# Side-chain choices for a nanobody against a Desulfobotulus peptidase

How does a binder fit a surface where acidic side chains lie among aromatic rings? Covering a carboxylate strips away water that polar partners must replace, while the rings call for close nonpolar packing. This site on a zinc-dependent peptidase from Desulfobotulus poses both problems to a nanobody (VHH).

Target sequence: MWWKIREWRRKRNLDRVRMDRDLWESVRTDIPILDSMAPDKAFLLRDLASLFCHEKDFEGIQGLEVDEFMRGYVATLACIPVLNFGLSALDAITSIILYPSEFIPDTEEIDEAGIVHRRNEALSGEAWQNGPVVLSWEDVHASGQGSGYNVVIHEIAHILDMGNGEANGFPPLPRNMNSKAWSEAFRTAWKDAGKRIHQNGHLPIGSYAMESPAEFFAVCCEYFFECPHIIEKNWPGVFEQLTLYFDPP

Starting nanobody: QWQLVESGGGLVQAGGSLRLSCTASGFTVRDNSNAWYRQTAGNEREWVAFILRGDYTIYAKSVKGRFTISRDNAKNTVYLQMNSLKPEDTAVYYCATKPMPKTHDDLRYYWGQGTPVTVSS

Folding the sequences together gives this model.
Amino acid sequence: MWWKIREWRRKRNLDRVRMDRDLWESVRTDIPILDSMAPDKAFLLRDLASLFCHEKDFEGIQGLEVDEFMRGYVATLACIPVLNFGLSALDAITSIILYPSEFIPDTEEIDEAGIVHRRNEALSGEAWQNGPVVLSWEDVHASGQGSGYNVVIHEIAHILDMGNGEANGFPPLPRNMNSKAWSEAFRTAWKDAGKRIHQNGHLPIGSYAMESPAEFFAVCCEYFFECPHIIEKNWPGVFEQLTLYFDPP
Amino acid sequence: QWQLVESGGGLVQAGGSLRLSCTASGFTVRDNSNAWYRQTAGNEREWVAFILRGDYTIYAKSVKGRFTISRDNAKNTVYLQMNSLKPEDTAVYYCATKPMPKTHDDLRYYWGQGTPVTVSS
């Protein structure tokens, strides 16, 4: 009953909150992974992203001023994985915090992991549970380009994964899916990826994917939307399960 | 060999203008994230401006409306046009570039040596 009332309100509000045509076109044309999307899916995506912008709070920090293009860009990327789930799949997100960039000076702050470990510790502490989604605008703007890298889809994958309270690389599945088939595909891929890391020292999706089963799932989701042929070629079982799960356009 | 070389710094009176240049070699500036940072003595480097793929730009509040970042892909060069300079703009200015990431393992900036700018009152 409550979700039907919310969905009804969302549909009623849509004419008022829909991104105007110029904003949508500026966002859509700047995200090449959308180029192959069917027109009806693109209309749905615009509607979902518009509702996302209306319902979620956006805040800039470190002197970043969040404009409508930034909001539209984040919202569009965030809604790609939930086209068939609907915006309710993102109810755990209440706010988005954007900052300009992760700063890693070559000479001053050395981290051999080389990775963004000093992402603003105060904000990281706030994001450990049902907190805001914290994103670098530089990294968001680098997402959606078909390279494989998508920090927005990465965070959405974690949110979907936590749908039953656990981030373990096994999200709640639709009733028409077989959980054993899912487990088998991901276990097989995990074993293969681990073997490749040991033998070659790298993966086509990067070594970060092996930090945990949850990270492996999230990175596989990034590549599934960014450049699906890499997942299909290397781990066809995972590709098949993600196709069933996301039902992409 | 990846290199970034800044030029165009110097001494200028308040209200004046300078144009900083950052020329890259060993890689292209096209499609990469390119930035200017600045550092005053005893302080951390602070961001000034970014130019991202598609020439999308963002500016720190303290320089918005006075500074303009741009790039010339043919010359493989990033610029910072600094107008209406104030003594508070005195700093060493650094150019930085982050290649387009393909994986989460690619999170490293490349830096120039810096070019000093002094704005006298």
């Amino acid at each position: 009953m409550w979700w039907k009332i919310r969905e009804w309100r969302r549909k009623r509000n849509l004419d008022r909150v829909r991104m105007d045509r110029d904003l949508w076109e500026s966002v859509r044309t700047d995200i090449p992974i959308l180029d192959s999307m069917a027109p009806d899916k693109a209309f749905l995506l615009r509607d979902l992203a518009s509702l996302f912008c209306h319902e979620k709070d956006f805040e800039g920090i470190q002197g970043l001023e969040v404009d409508e293009f930034m909001r539209g860009y984040v919202a569009t990327l965030a809604c790609i994985p939930v086209l068939n789930f609907g915006l309710s799949a993102l109810d755990a997100i209440t706010s988005i915090i954007l900052y300009p960039s992760e700063f890693i000076p070559d000479t001053e702050e050395i981290d051999e992991a080389g990775i963004v470990h000093r992402r603003n510790e105060a904000l990281s502490g706030e994001a450990w549970q049902n907190g805001p989604v914290v994103l670098s605008w530089e990294d968001v703007h680098a997402s959606g380009q078909g390279s494989g890298y998508n920090v927005v889809i990465h965070e959405i994958a974690h949110i979907l994964d936590m749908g039953n309270g656990e981030a373990n690389g096994f999200p709640p599945l639709p009733r028409n899916m077989n959980s054993k088939a899912w487990s088998e595909a991901f276990r097989t891929a995990w074993k293969d990826a681990g073997k490749r890391i040991h033998q070659n020292g790298h993966l086509p999706i990067g070594s970060y994917a092996m930090e945990s089963p949850a990270e492996f799932f999230a990175v596989c989701c990034e590549y599934f939307f960014e450049c699906p042929h890499i997942i299909e070629k290397n781990w066809p079982g995972v590709f098949e399960q993600l196709t069933l799960y996301f039902d992409p356009p | 060999q990846w290199q970034l070389v800044e030029s165009g710094g110097g001494l200028v009176q308040a209200g004046g203008s300078l144009r900083l240049s950052c020329t890259a070699s060993g890689f292209t500036v096209r499609d990469n994230s390119n930035a200017w940072y600045r550092q005053t003595a005893g302080n951390e480097r602070e961001w000034v401006a970014f130019i991202l793929r598609g020439d999308y730009t963002i500016y720190a509040k303290s320089v918005k409306g006075r500074f303009t970042i741009s790039r010339d892909n043919a010359k493989n060069t990033v610029y910072l046009q600094m107008n209406s300079l104030k003594p508070e703009d005195t700093a060493v200015y650094y150019c930085a570039t982050k290649p387009m990431p393909k994986t989460h393992d690619d999170l490293r900036y490349y830096w120039g040596q810096g070019t000093p700018v002094t704005v006298s009152s």

All structures and binding changes here are computed, and none has been checked by experiment. Numbering runs sequentially along each chain, not by an antibody scheme. Each candidate is compared with the current lead, initially the starting nanobody.

## L107G

Q: Would L107G likely compromise the binder's hold on the target?

A: Yes, the predicted hold is far weaker. Leu107 in the binder's CDR3 only grazes target Tyr149. With glycine, the nanobody docks differently and this position brushes target His158 and Ala167. So slight a lost contact does not explain the result; added loop flexibility may.

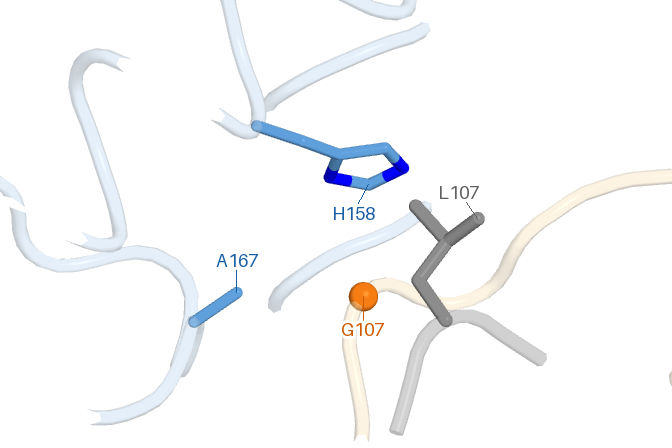
L107G near target His158 and Ala167, with the old binder laid onto the new pose, the old side chain gray, the new residue orange and the target blue. Only one of the repeated predictions is pictured each time, with dashes for its possible hydrogen bonds; some don't hold up in repeat predictions, and the text doesn't count them.

## Y56N

Q: What does Y56N do to affinity for the target?

A: It sharply lowers predicted affinity. Tyr56 in CDR2 rests against target Phe69, Trp137 and His141, whereas the asparagine candidate cannot be placed reliably. A small polar amide probably cannot replace a ring in this aromatic cluster.

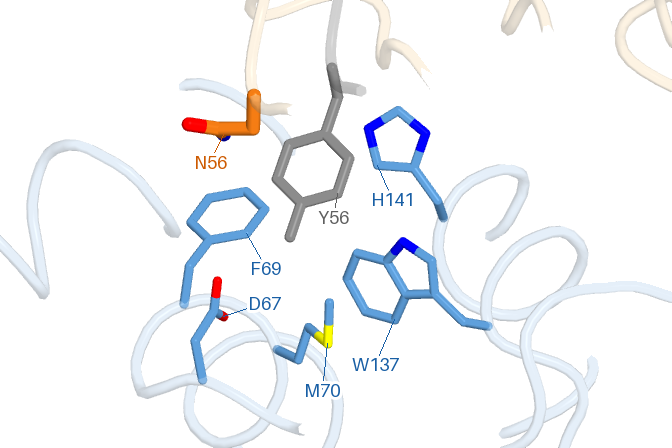
Y56N with target Phe69, Met70, Trp137 and His141.

## L52S

Q: Does the L52S candidate bind more tightly or more loosely than the current lead?

A: Far more loosely, by prediction. Leu52 in CDR2 lies against target Glu138 and His141, and with serine no dependable binding mode emerges. The likely loss is nonpolar bulk that fills the space beside these residues.

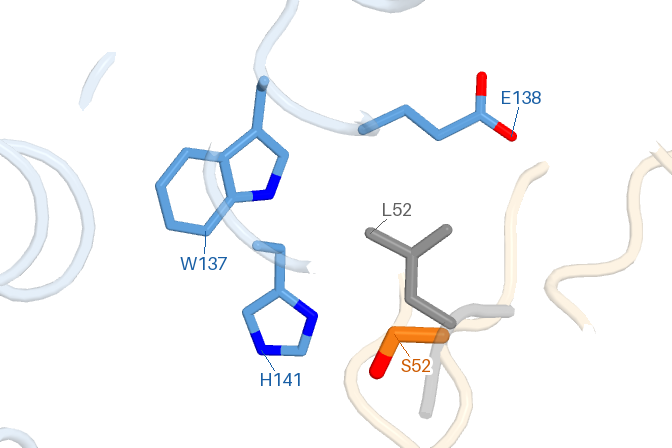
L52S laid onto the earlier pose, with target Trp137, Glu138 and His141.

## H104D

Q: If the binder carried H104D, would its binding get stronger?

A: No, it is expected to weaken greatly. His104 in CDR3 nestles among target Tyr149, His154, Tyr208 and Glu222, hydrogen bonding to the glutamate. The candidate's placement is uncertain. Aspartate removes the ring and would presumably repel that glutamate.

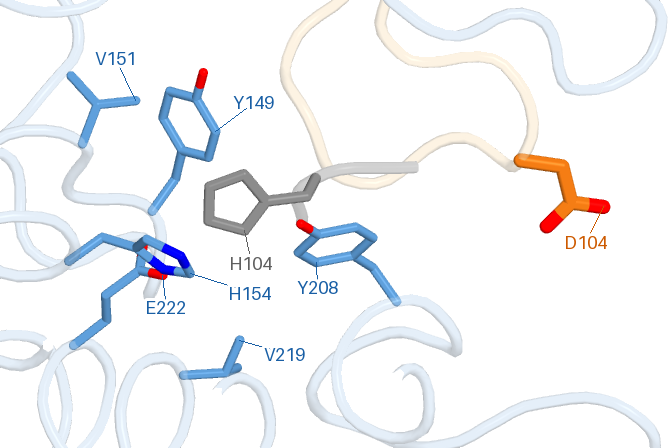
H104D laid onto the earlier pose, with target Tyr149, His154, Tyr208 and Glu222.

## M100T

Q: Is M100T likely to compromise the binder's hold?

A: Yes, severely, in the prediction. Met100 in CDR3 leans on target Ala142 and Gln145, and the threonine candidate has no convincing docked arrangement. A short, branched side chain may lack the reach of flexible methionine.

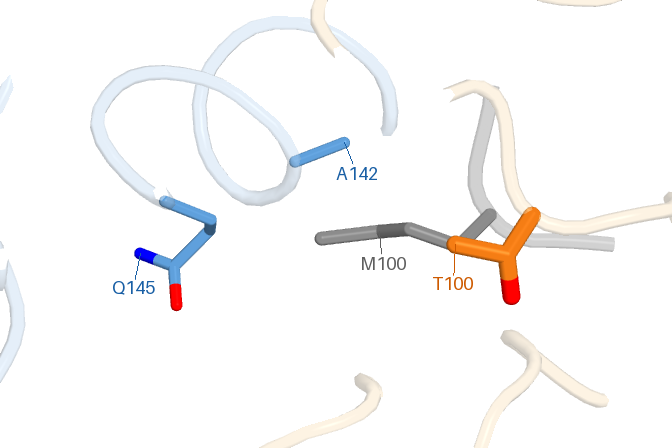
M100T laid onto the earlier pose, with target Ala142 and Gln145.

## R53Q

Q: What happens to affinity with R53Q?

A: Computed affinity falls steeply. Arg53 in CDR2 forms a salt bridge with target Asp30 and hydrogen bonds to target Tyr73, Gln145 and the backbone of Asp30 and His141. Glutamine keeps no lasting contact, and the nanobody sits differently. A shorter, neutral amide apparently cannot sustain the network built around arginine's guanidinium group.

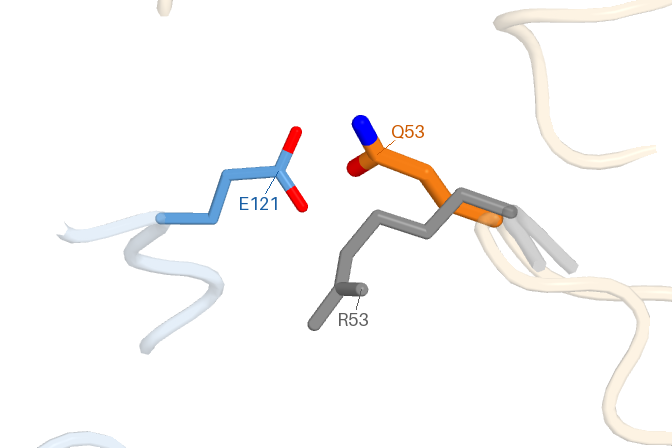
R53Q near target Glu121, with the old binder laid onto the new pose.

## K102P

Q: Could you say whether K102P binds more tightly or more loosely than the current lead?

A: More tightly, as modelled. Lys102 in CDR3 hydrogen bonds through its backbone to target Tyr223, while proline instead fits against target Ala142 and Tyr149. Binder Pro101 gives up those same residues and trades its hydrogen bond to target Ser147 for packing, and framework Trp47 gains contact with target Leu64.

Proline may help both by stiffening the loop and by offering a compact nonpolar ring. K102P is carried forward into the current lead.

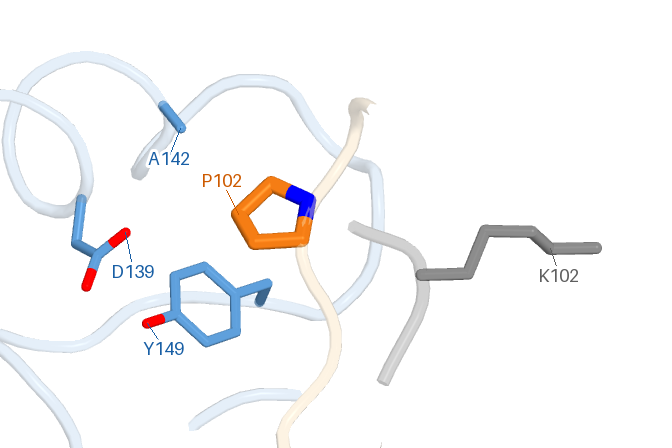
K102P near target Asp139, Ala142 and Tyr149, with the old binder laid onto the new pose.

## Y109R

Q: If the binder also carried Y109R, would binding strengthen?

A: Yes, it is predicted to strengthen. Tyr109 in CDR3 hydrogen bonds to target Ser101 and Glu138, and arginine replaces these bonds with a salt bridge to that glutamate. A positive charge probably compensates the covered carboxylate better than a hydroxyl does, even though binder Leu52 loses its contact there. Y109R joins K102P in the current lead.

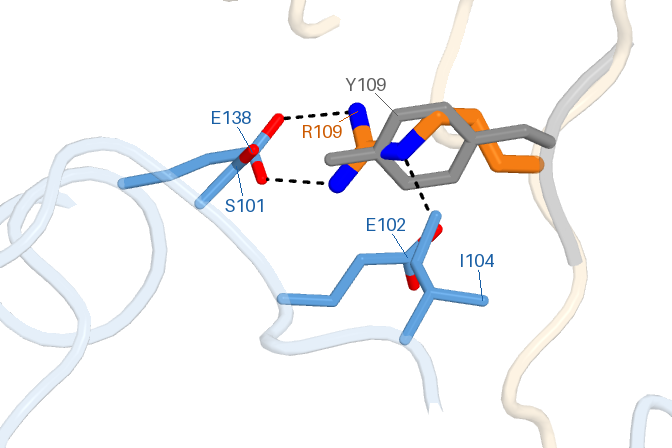
Y109R with target Ser101, Glu102, Ile104 and Glu138.

## D106G

Q: Would D106G likely compromise the hold on the target?

A: Unlikely; the predicted hold stays about the same. Neither aspartate nor glycine at this CDR3 position touches the target consistently. The neighboring binder Asp105 loses its packing against target Gly206 and Ser207 and its bond to the latter's backbone, seemingly at little cost. The substitution is not kept.

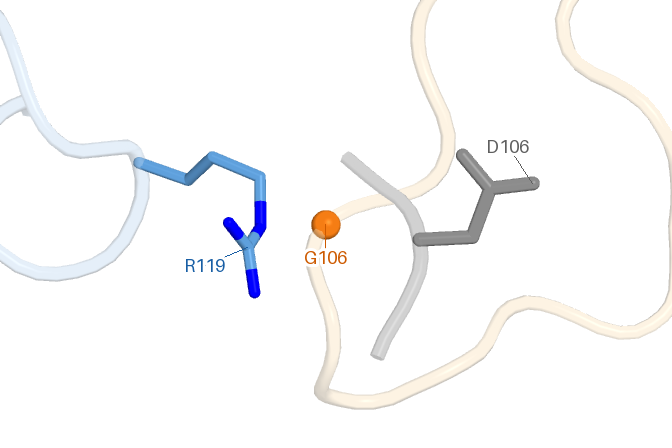
D106G near target Arg119, with the old binder laid onto the new pose.

## P102G

Q: What does P102G do to affinity?

A: It greatly lowers modelled affinity. Binder Pro102 sits against target Ala142 and Tyr149, but glycine only skims these and Ser147. The nanobody shifts, separating its Phe50 from target Pro100 and Glu138, and its Ile58 from target Met70. Proline outperforms both lysine and glycine, which suggests that a rigid ring suits this position.

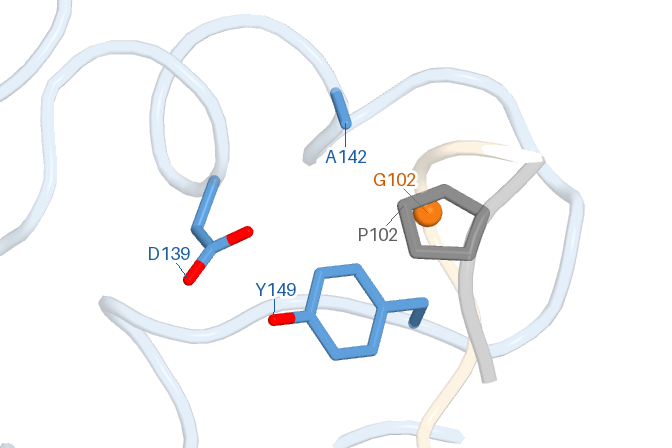
P102G with target Asp139, Ala142 and Tyr149.

## L107F

Q: Compared with the current lead, does L107F bind more tightly or more loosely?

A: Neither; it is predicted to bind about as well. In the current lead, binder Leu107 rests on target Glu112, whereas phenylalanine reaches target His117, Arg118 and Arg119. Binder Leu52 regains target Glu138, and framework Trp111 adds a backbone hydrogen bond with target Gly114.

These contacts bring no clear benefit, so leucine stays. Taken with L107G, this suggests that the position needs a substantial side chain more than a particular partner.

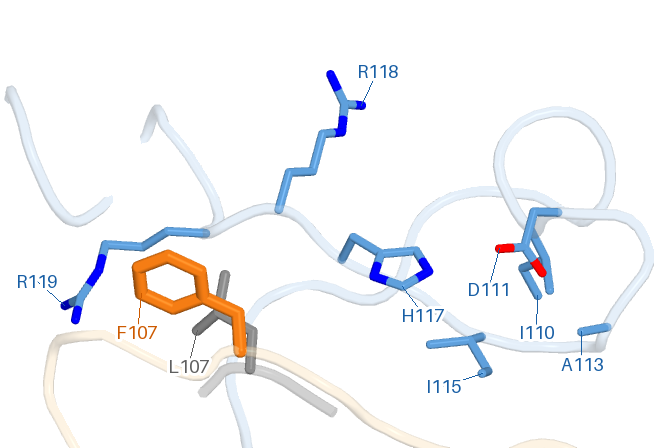
L107F with nearby target residues, including His117, Arg118 and Arg119.

## D105F

Q: With D105F, would binding get stronger?

A: No, computed binding is much weaker. Asp105 in CDR3 hydrogen bonds to target Ser207 and to the backbone of Ser207 and Tyr208. Phenylalanine lies along target Pro204, Ile205 and Gly206 but cannot make those bonds. Binder His104 also loses target His154 and Tyr208 while gaining Val219, and binder Ile58 loses target Met70.

New contacts from binder Lys61 and Pro102 do not make up the difference. The aspartate plausibly anchors the loop and keeps the adjacent histidine seated.

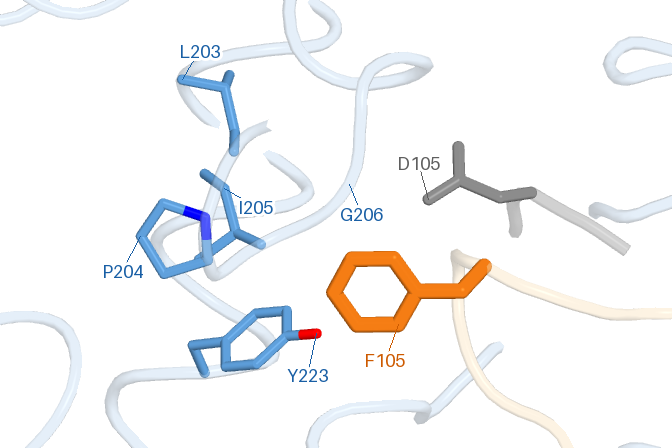
D105F near target Pro204, Ile205 and Gly206, with the old binder laid onto the new pose.

## H104W

Q: Would H104W be likely to compromise the binder's hold?

A: Yes, the expected loss is large. Binder His104 fits among target Tyr149, His154 and Tyr208 and bonds to Glu222, but the tryptophan candidate yields no trustworthy complex. With aspartate also faring poorly, the pocket seems to require histidine's combination of modest ring size and hydrogen-bonding geometry.

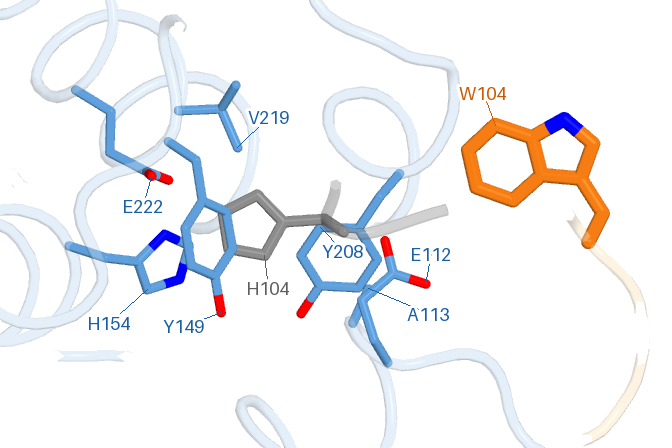
H104W laid onto the earlier pose, with target Tyr149, His154, Tyr208 and Glu222.

## R53T

Q: How does R53T change affinity for the target?

A: Predicted affinity drops a long way. Binder Arg53 ties together target Asp30, Tyr73, His141 and Gln145, and with threonine the docking is unresolved. Like glutamine, threonine lacks arginine's charge and reach, although these candidates cannot show which matters more.

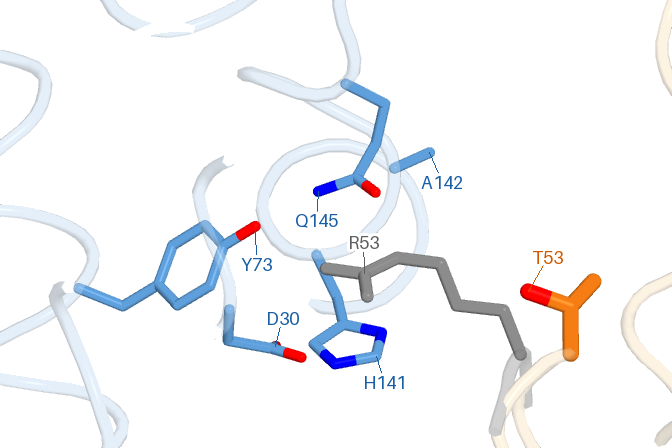
R53T laid onto the earlier pose, with target Asp30, Tyr73, His141 and Gln145.

## What this target wants from a binder

The best design in the series carries K102P/Y109R. Its interface is modelled with confidence, and its predicted binding is far better than the starting nanobody's.

Its sequence: QWQLVESGGGLVQAGGSLRLSCTASGFTVRDNSNAWYRQTAGNEREWVAFILRGDYTIYAKSVKGRFTISRDNAKNTVYLQMNSLKPEDTAVYYCATKPMPPTHDDLRRYWGQGTPVTVSS

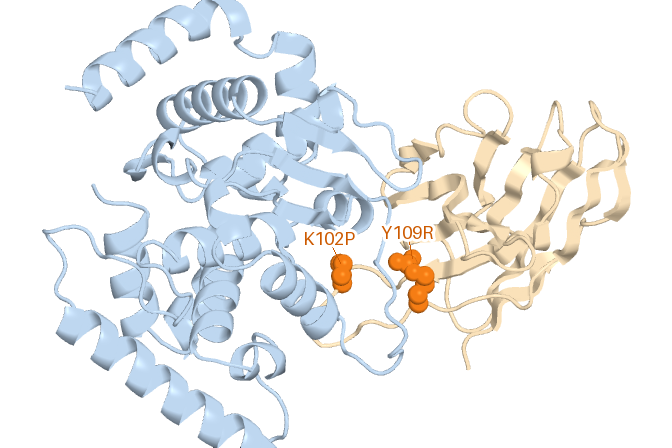
The whole complex, with the target pale blue, the binder pale orange and the K102P/Y109R side chains as orange spheres.

In CDR2, the predictions favor nonpolar Leu52 beside target His141, long and positive Arg53 at target Asp30, and aromatic Tyr56 against target Phe69 and Trp137.

In CDR3, they favor flexible Met100 at target Ala142, rigid Pro102 against target Ala142 and Tyr149, and His104 in the pocket containing target Glu222. They also favor a hydrogen-bond acceptor, Asp105, facing the backbone of target Ser207 and Tyr208, and a positive Arg109 opposite target Glu138. Binder position 106 tolerates glycine, and 107 accepts leucine or phenylalanine.

The predictions argue against glycine at binder positions 102 and 107, smaller polar residues at 52, 53, 56 and 100, an acid or an oversized ring at 104, and trading the hydrogen bonds at 105 for nonpolar bulk.